# Reading a minibinder interface on a nucleotidyltransferase

The target is a nucleotidyltransferase.

Target sequence: MRASEILAANRQRVLGIVEAHGARNVRVFGSVLRGADKEGSDVDLLVDMPAGTSLFDIAGLQLELQDALGIKVDLCTEGELHLLLKDEILAEARPL

Starting minibinder: SKPEEAKMRKFIKIALERAIGKKTAKKFLDENAAKLDNFQLILKAFAAFPGNFGEADYEFARNQ

Folding the sequences together gives this model.
Amino acid sequence: MRASEILAANRQRVLGIVEAHGARNVRVFGSVLRGADKEGSDVDLLVDMPAGTSLFDIAGLQLELQDALGIKVDLCTEGELHLLLKDEILAEARPL
Amino acid sequence: SKPEEAKMRKFIKIALERAIGKKTAKKFLDENAAKLDNFQLILKAFAAFPGNFGEADYEFARNQ
């Protein structure tokens, strides 16, 4: 099953997990957004985390999403993308 | 409990990889993970890589 199909079938579950971790504004980018995903592709997600979020909090969210979807999830935050000067990803990302 | 400790160990691995990169994290874990419990491992990571962690990370550790 393609990553895009897995994500679509689990949309509400993903939203619930994200909300439970205090994250908001879940967005998709990368190959899934572009329709270029294949079996074995990662899911690229962008979220907004609350102030005071630790690396361990982010790791916990990433792990739970990977467990729920059964595929690798690349989880990014806006702060990380700004620091890495990847503003084009911020512009292209679209709401789940 | 052992399942909760194993879950926390996975959290530590992912957080280290984000903080210091996969290769450095693997080396650190290979050298230390069998010898240290989760709290000791976190504290050793903070001491070894102080520029890679912030106050939110230290607060997380204090609440463990």

Every structure and binding outcome here comes from computation rather than laboratory measurement.

## Helix 4 and the target's G52 to F56 stretch

Problem: For binding to the target, is the D57F candidate an upgrade or a downgrade?

Solution: A large predicted downgrade. In the parent sequence, meaning the best design so far, binder D57 hydrogen-bonds to the backbone of target L55 and rests against L55 and F56. Phenylalanine's side chain cannot make that bond, which probably contributes to the loss. The candidate has no reliable pose, so its contacts are unknown.

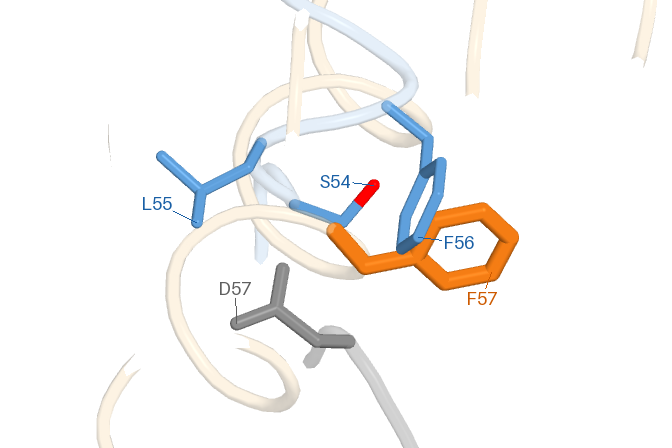
D57F laid onto the parent's pose, with the old side chain gray, the new one orange, and target S54, L55 and F56 blue. Here and below, any dashes link polar atoms that lie close in one sampled model; the discussion ignores those that don't recur across predictions.

Problem: What is the expected effect of A56G on binding?

Solution: It is expected to diminish binding. Binder A56 sits against target loop residues G52 and S54, while the glycine candidate cannot be placed with confidence. Glycine removes a methyl group and tends to loosen helices, and either effect could matter here.

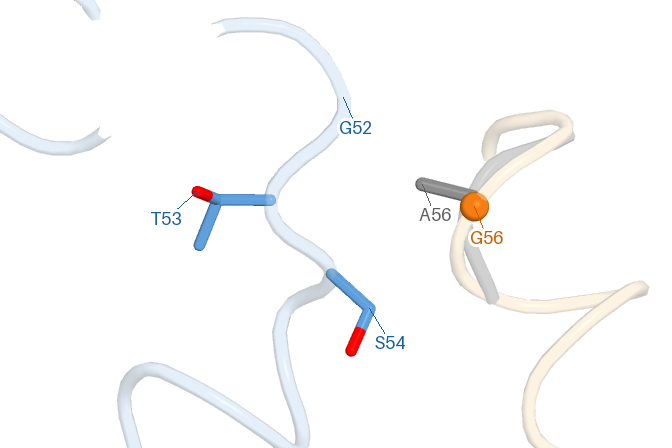
A56G beside target G52, T53 and S54.

## Helix 1 and the side chains around target F56

Problem: What is the net effect on binding when the parent sequence takes R18K?

Solution: A large predicted gain, and this candidate becomes the parent sequence. Binder R18, on helix 1, touches target I58, hydrogen-bonds to Q62 and the L75 backbone, and forms a salt bridge with E80. Lysine keeps all of this and also settles against E80. Its slimmer tip may fit the site more comfortably, though the contacts differ little for so large a gain.

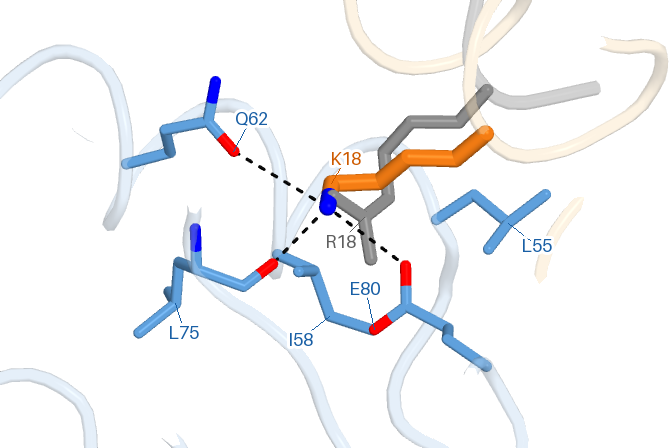
R18K among target I58, Q62, L75 and E80.

Problem: Is K18Y/F60Y a stronger or weaker binder than the parent sequence?

Solution: Much weaker, by prediction, with no trustworthy pose. In the parent, binder K18 pairs with target E80, and binder F60 leans on target F56. Tyrosine at 18 gives up the positive charge, while tyrosine at 60 adds a hydroxyl to the ring. The first looks more disruptive, but this pair alone cannot separate them.

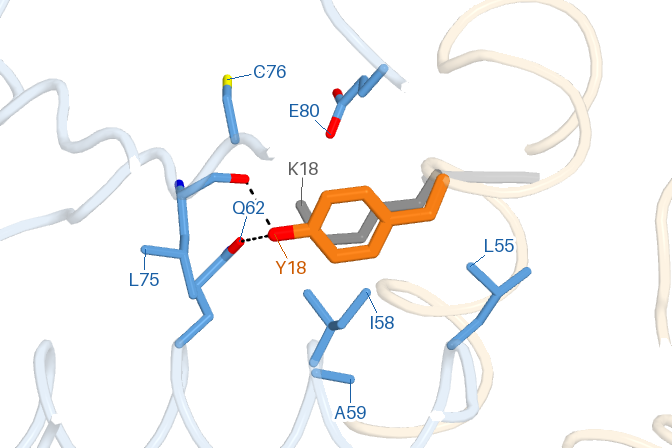
K18Y with target I58, Q62, L75 and E80.

Problem: Is I42Q affinity-enhancing, affinity-reducing or neutral?

Solution: Predicted to be neutral, so the parent keeps I42. This helix 3 position touches target F56 as either isoleucine or glutamine. Glutamine is polar but uncharged, and its methylene groups may offer the ring an adequate surface.

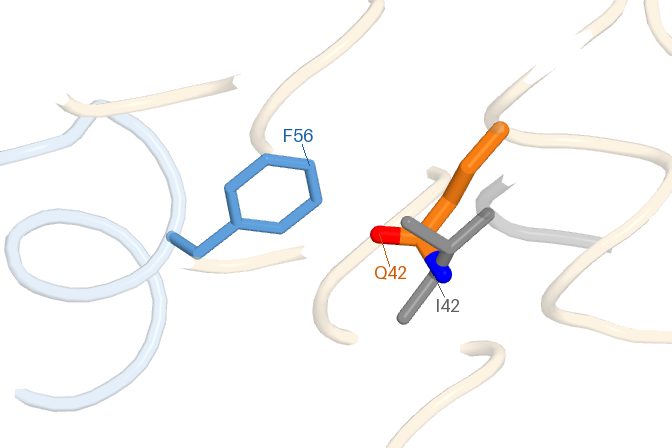
I42Q next to target F56.

Problem: Is A15E/D57A an upgrade or a downgrade for binding?

Solution: A steep computed downgrade, without a dependable pose. Binder A15 nestles against target L55 and F56, an oily setting likely to disfavor glutamate. Meanwhile, alanine at binder position 57 cannot supply aspartate's hydrogen bond to the target backbone. Either change, or both, could be responsible.

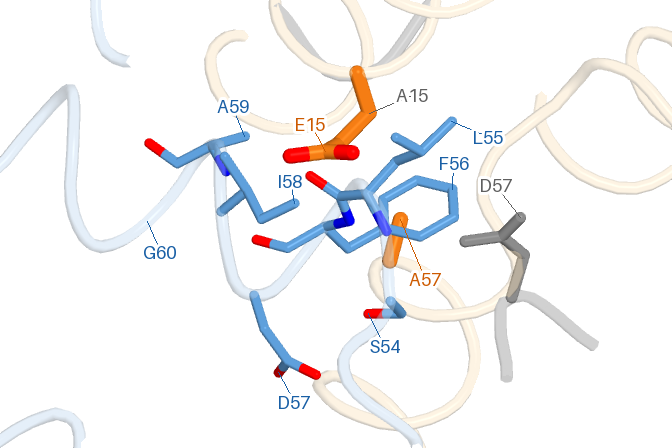
A15E/D57A laid onto the parent's pose, with target residues S54 through G60.

Problem: What should we expect A15W/K18F to do to binding?

Solution: It is expected to diminish binding sharply, and no convincing pose emerges. Tryptophan brings a bulky ring system where binder A15 meets target L55 and F56. Phenylalanine cannot reproduce the polar links from binder K18 to target Q62, L75 and E80. Crowding and lost bonds are both plausible causes.

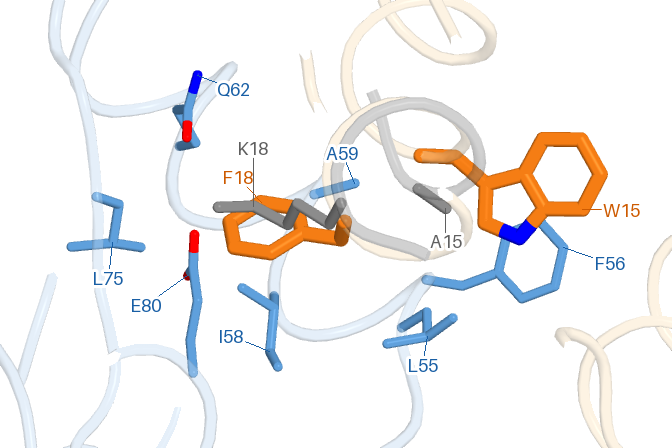
A15W/K18F near target L55, F56, Q62 and E80.

Problem: What is the net effect of D57H on binding?

Solution: A predicted net loss. Binder D57's hydrogen bond and packing with target L55 disappear, and histidine only grazes target L83. The pose also shifts: binder F11 trades target L63 for F56 and A59, binder K7 reaches L63, and binder A15 leaves L55. Binder K22 moves away from the like charge of target K72, apparently without compensating. Together with D57F, this suggests that the aspartate helps hold the binder in position.

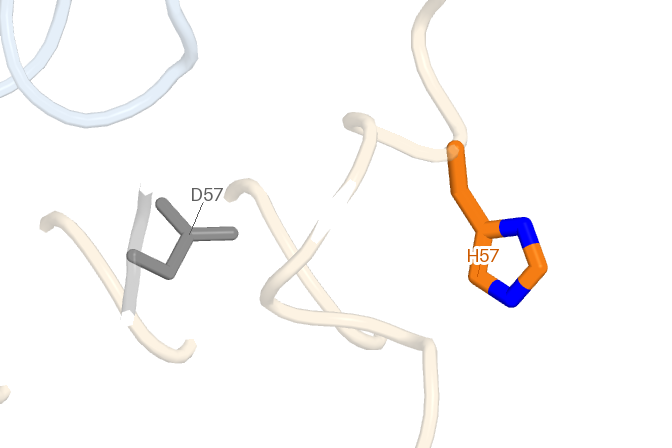
D57H with the parent binder laid onto the new pose, and no target residue near enough to draw.

## The rim and positions away from the target

Problem: Does K7R make a stronger or weaker binder than the parent sequence?

Solution: Neither; predicted binding is about on par, and K7 stays. Binder K7 only brushes target L63, whereas arginine lies against it and forms a salt bridge with target D67. Salt bridges at an interface's edge compete with water, which may explain why this one adds no clear benefit.

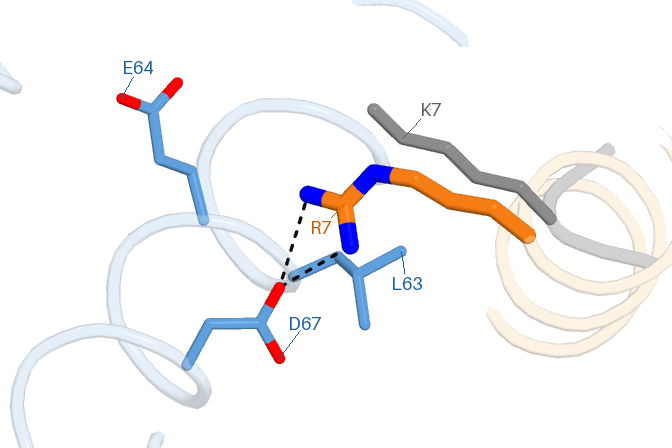
K7R beside target L63, E64 and D67.

Problem: Should F39K be classed as affinity-enhancing, affinity-reducing or neutral?

Solution: Affinity-enhancing in the prediction, and it joins R18K in the parent sequence. Neither residue at this helix 3 position makes lasting contact with the target, so contacts do not explain the gain. An indirect effect on the binder's fold or charge is possible.

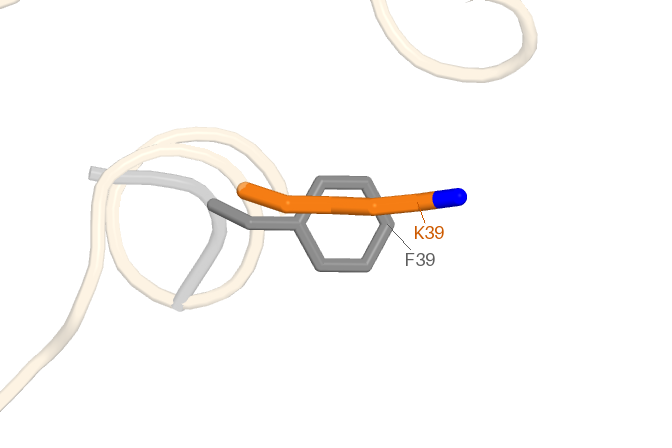
F39K, with no target residue near enough to draw.

## Helix 1 along the target helix

Problem: Is F11I/L16A an upgrade or a downgrade for binding?

Solution: A large predicted upgrade, and both changes are carried forward. Binder F11 lies over target G60 and L63, while isoleucine covers G60 and F56. The smaller, branched side chain may fit more snugly against the target helix. Binder position 16 has no persistent target contact before or after, but it could act indirectly, so the credit belongs to the pair.

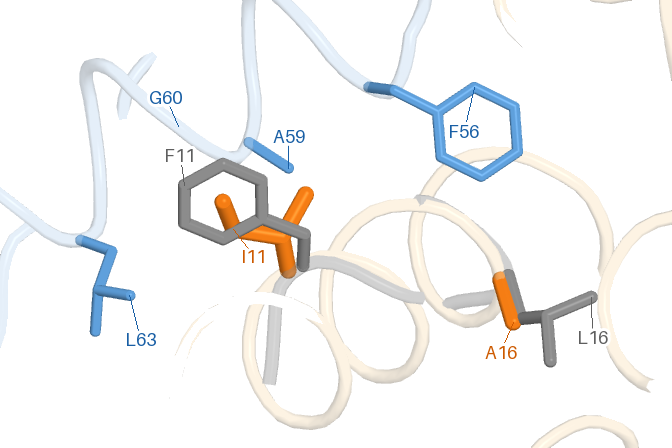
F11I/L16A with target F56, A59, G60 and L63.

Problem: How is I11S/K18V expected to affect binding?

Solution: It is expected to diminish binding greatly. Serine only skims the target F56 and G60 surface that binder I11 covers. Valine loses binder K18's hydrogen bonds and salt bridge, and scarcely reaches target L55 and E80. New contacts from binder I12 to target F56 and binder F60 to target S54 do not rescue the candidate. Hydrophobic and polar contacts go together, so their separate costs are unknown.

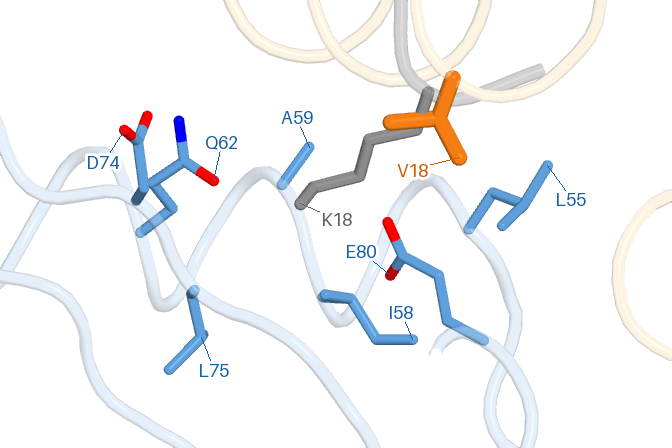
K18V among target L55, I58, Q62, L75 and E80.

## The target loop and neighboring F56

Problem: What is the net effect on binding of adding A56E?

Solution: No net effect is predicted, and A56 stays. Glutamate retains alanine's contacts with target G52 and S54 and adds T53. Set beside A56G, this suggests that having a side chain here helps, while extra length buys little.

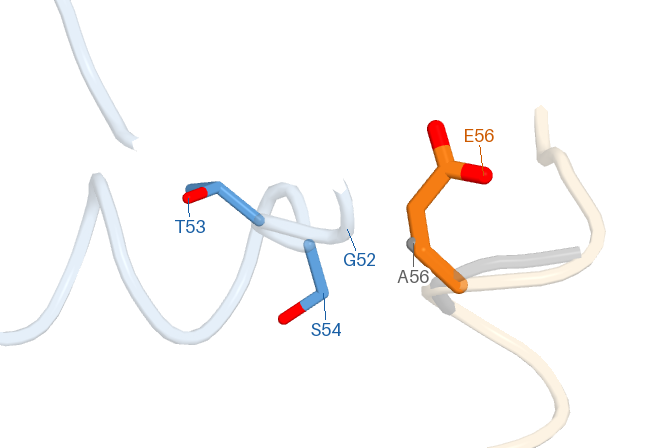
A56E against target G52, T53 and S54.

Problem: Is E4M/A15V a stronger or weaker binder than the parent sequence?

Solution: Neither; modelled binding is about level, and the parent stands. Binder position 4 makes no steady contact either way, and V15 meets target L55 and F56 as alanine does. Binder K7 gains contact with target L63 and binder K18 with target L55, while binder D57 loses target F56. Position 15 seems to have room for a modestly larger hydrophobic group.

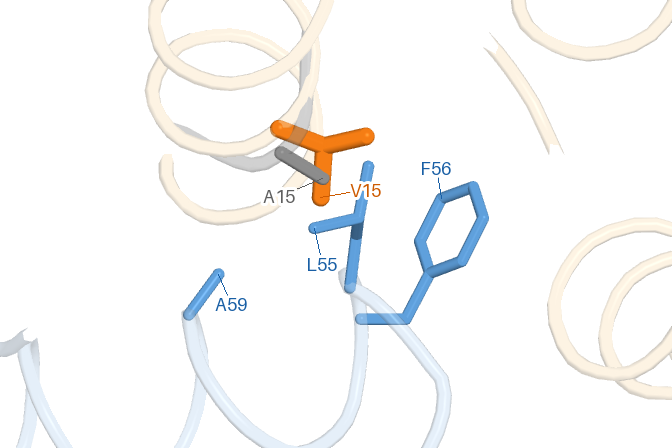
A15V near target L55, F56 and A59.

Problem: Is I42D affinity-enhancing, affinity-reducing or neutral?

Solution: Predicted to be strongly affinity-reducing. Aspartate loses binder I42's contact with target F56, and binder A56 slips off target G52. Since glutamine is tolerated here, polarity alone is an unlikely cause. Aspartate's shorter reach and negative charge probably suit this aromatic neighbor poorly.

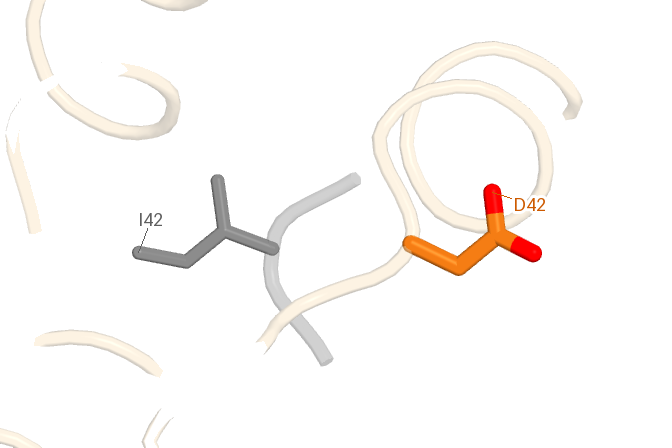
I42D with the parent binder laid onto the new pose, and no target residue within drawing range.

Problem: Is F60Y an upgrade or a downgrade for binding?

Solution: Neither; it is a predicted sideways move, and F60 stays. Both rings rest on target F56, so the hydroxyl appears harmless. This points to K18Y as the likelier source of the K18Y/F60Y loss, although the parent sequence differs between those comparisons.

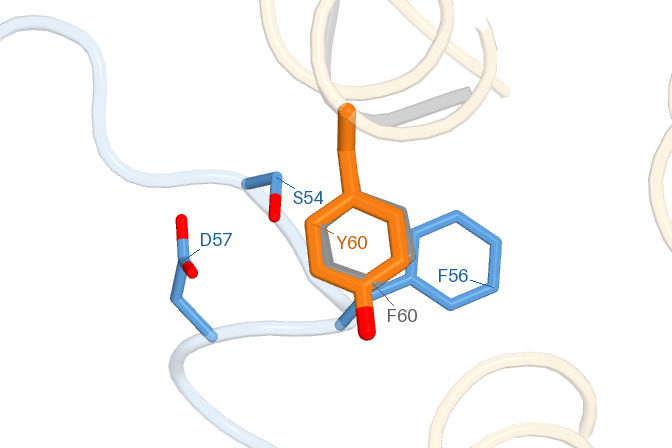
F60Y beside target S54, F56 and D57.

## The whole interface

The best design carries F11I/L16A/R18K/F39K. It has a confidently modelled interface and is predicted to bind far better than the starting minibinder.

Final sequence: SKPEEAKMRKIIKIAAEKAIGKKTAKKFLDENAAKLDNKQLILKAFAAFPGNFGEADYEFARNQ

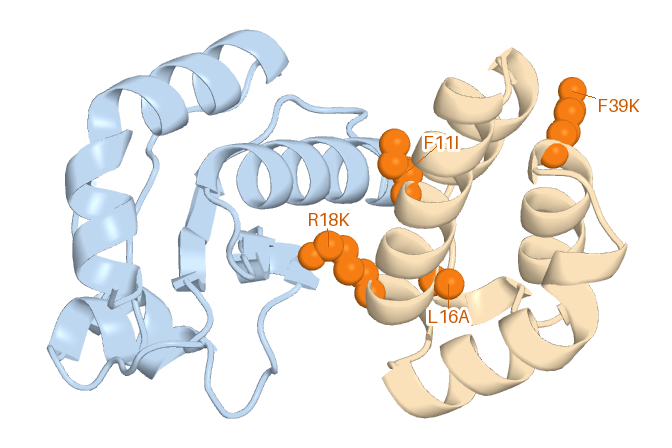
The final complex, with the target pale blue, the binder pale orange, and side chains that differ from the start as orange spheres.

The predictions favor a binder that surrounds target F56 with mostly hydrophobic side chains, here I11, A15, I42, F46 and F60. Binder F53 covers target L55, while binder K10 and I14 extend the interface to target L63. Isoleucine is the favored choice at binder position 11, at least alongside A16. Position 15 suits alanine or valine, 42 accepts isoleucine or glutamine, 56 accepts alanine or glutamate, and 60 takes phenylalanine or tyrosine. Away from the contacts, lysine is preferred to phenylalanine at 39.

Polar anchors complete the modelled interface: lysine at binder position 18 for target Q62, the L75 backbone and E80, and aspartate at binder position 57 for the target L55 backbone. The predictions argue against aromatic replacements at 57, glycine at 56 and aspartate at 42. They also disfavor uncharged residues at 18, serine at 11, alanine at 57, and glutamate or tryptophan at 15, though that evidence comes only from paired changes.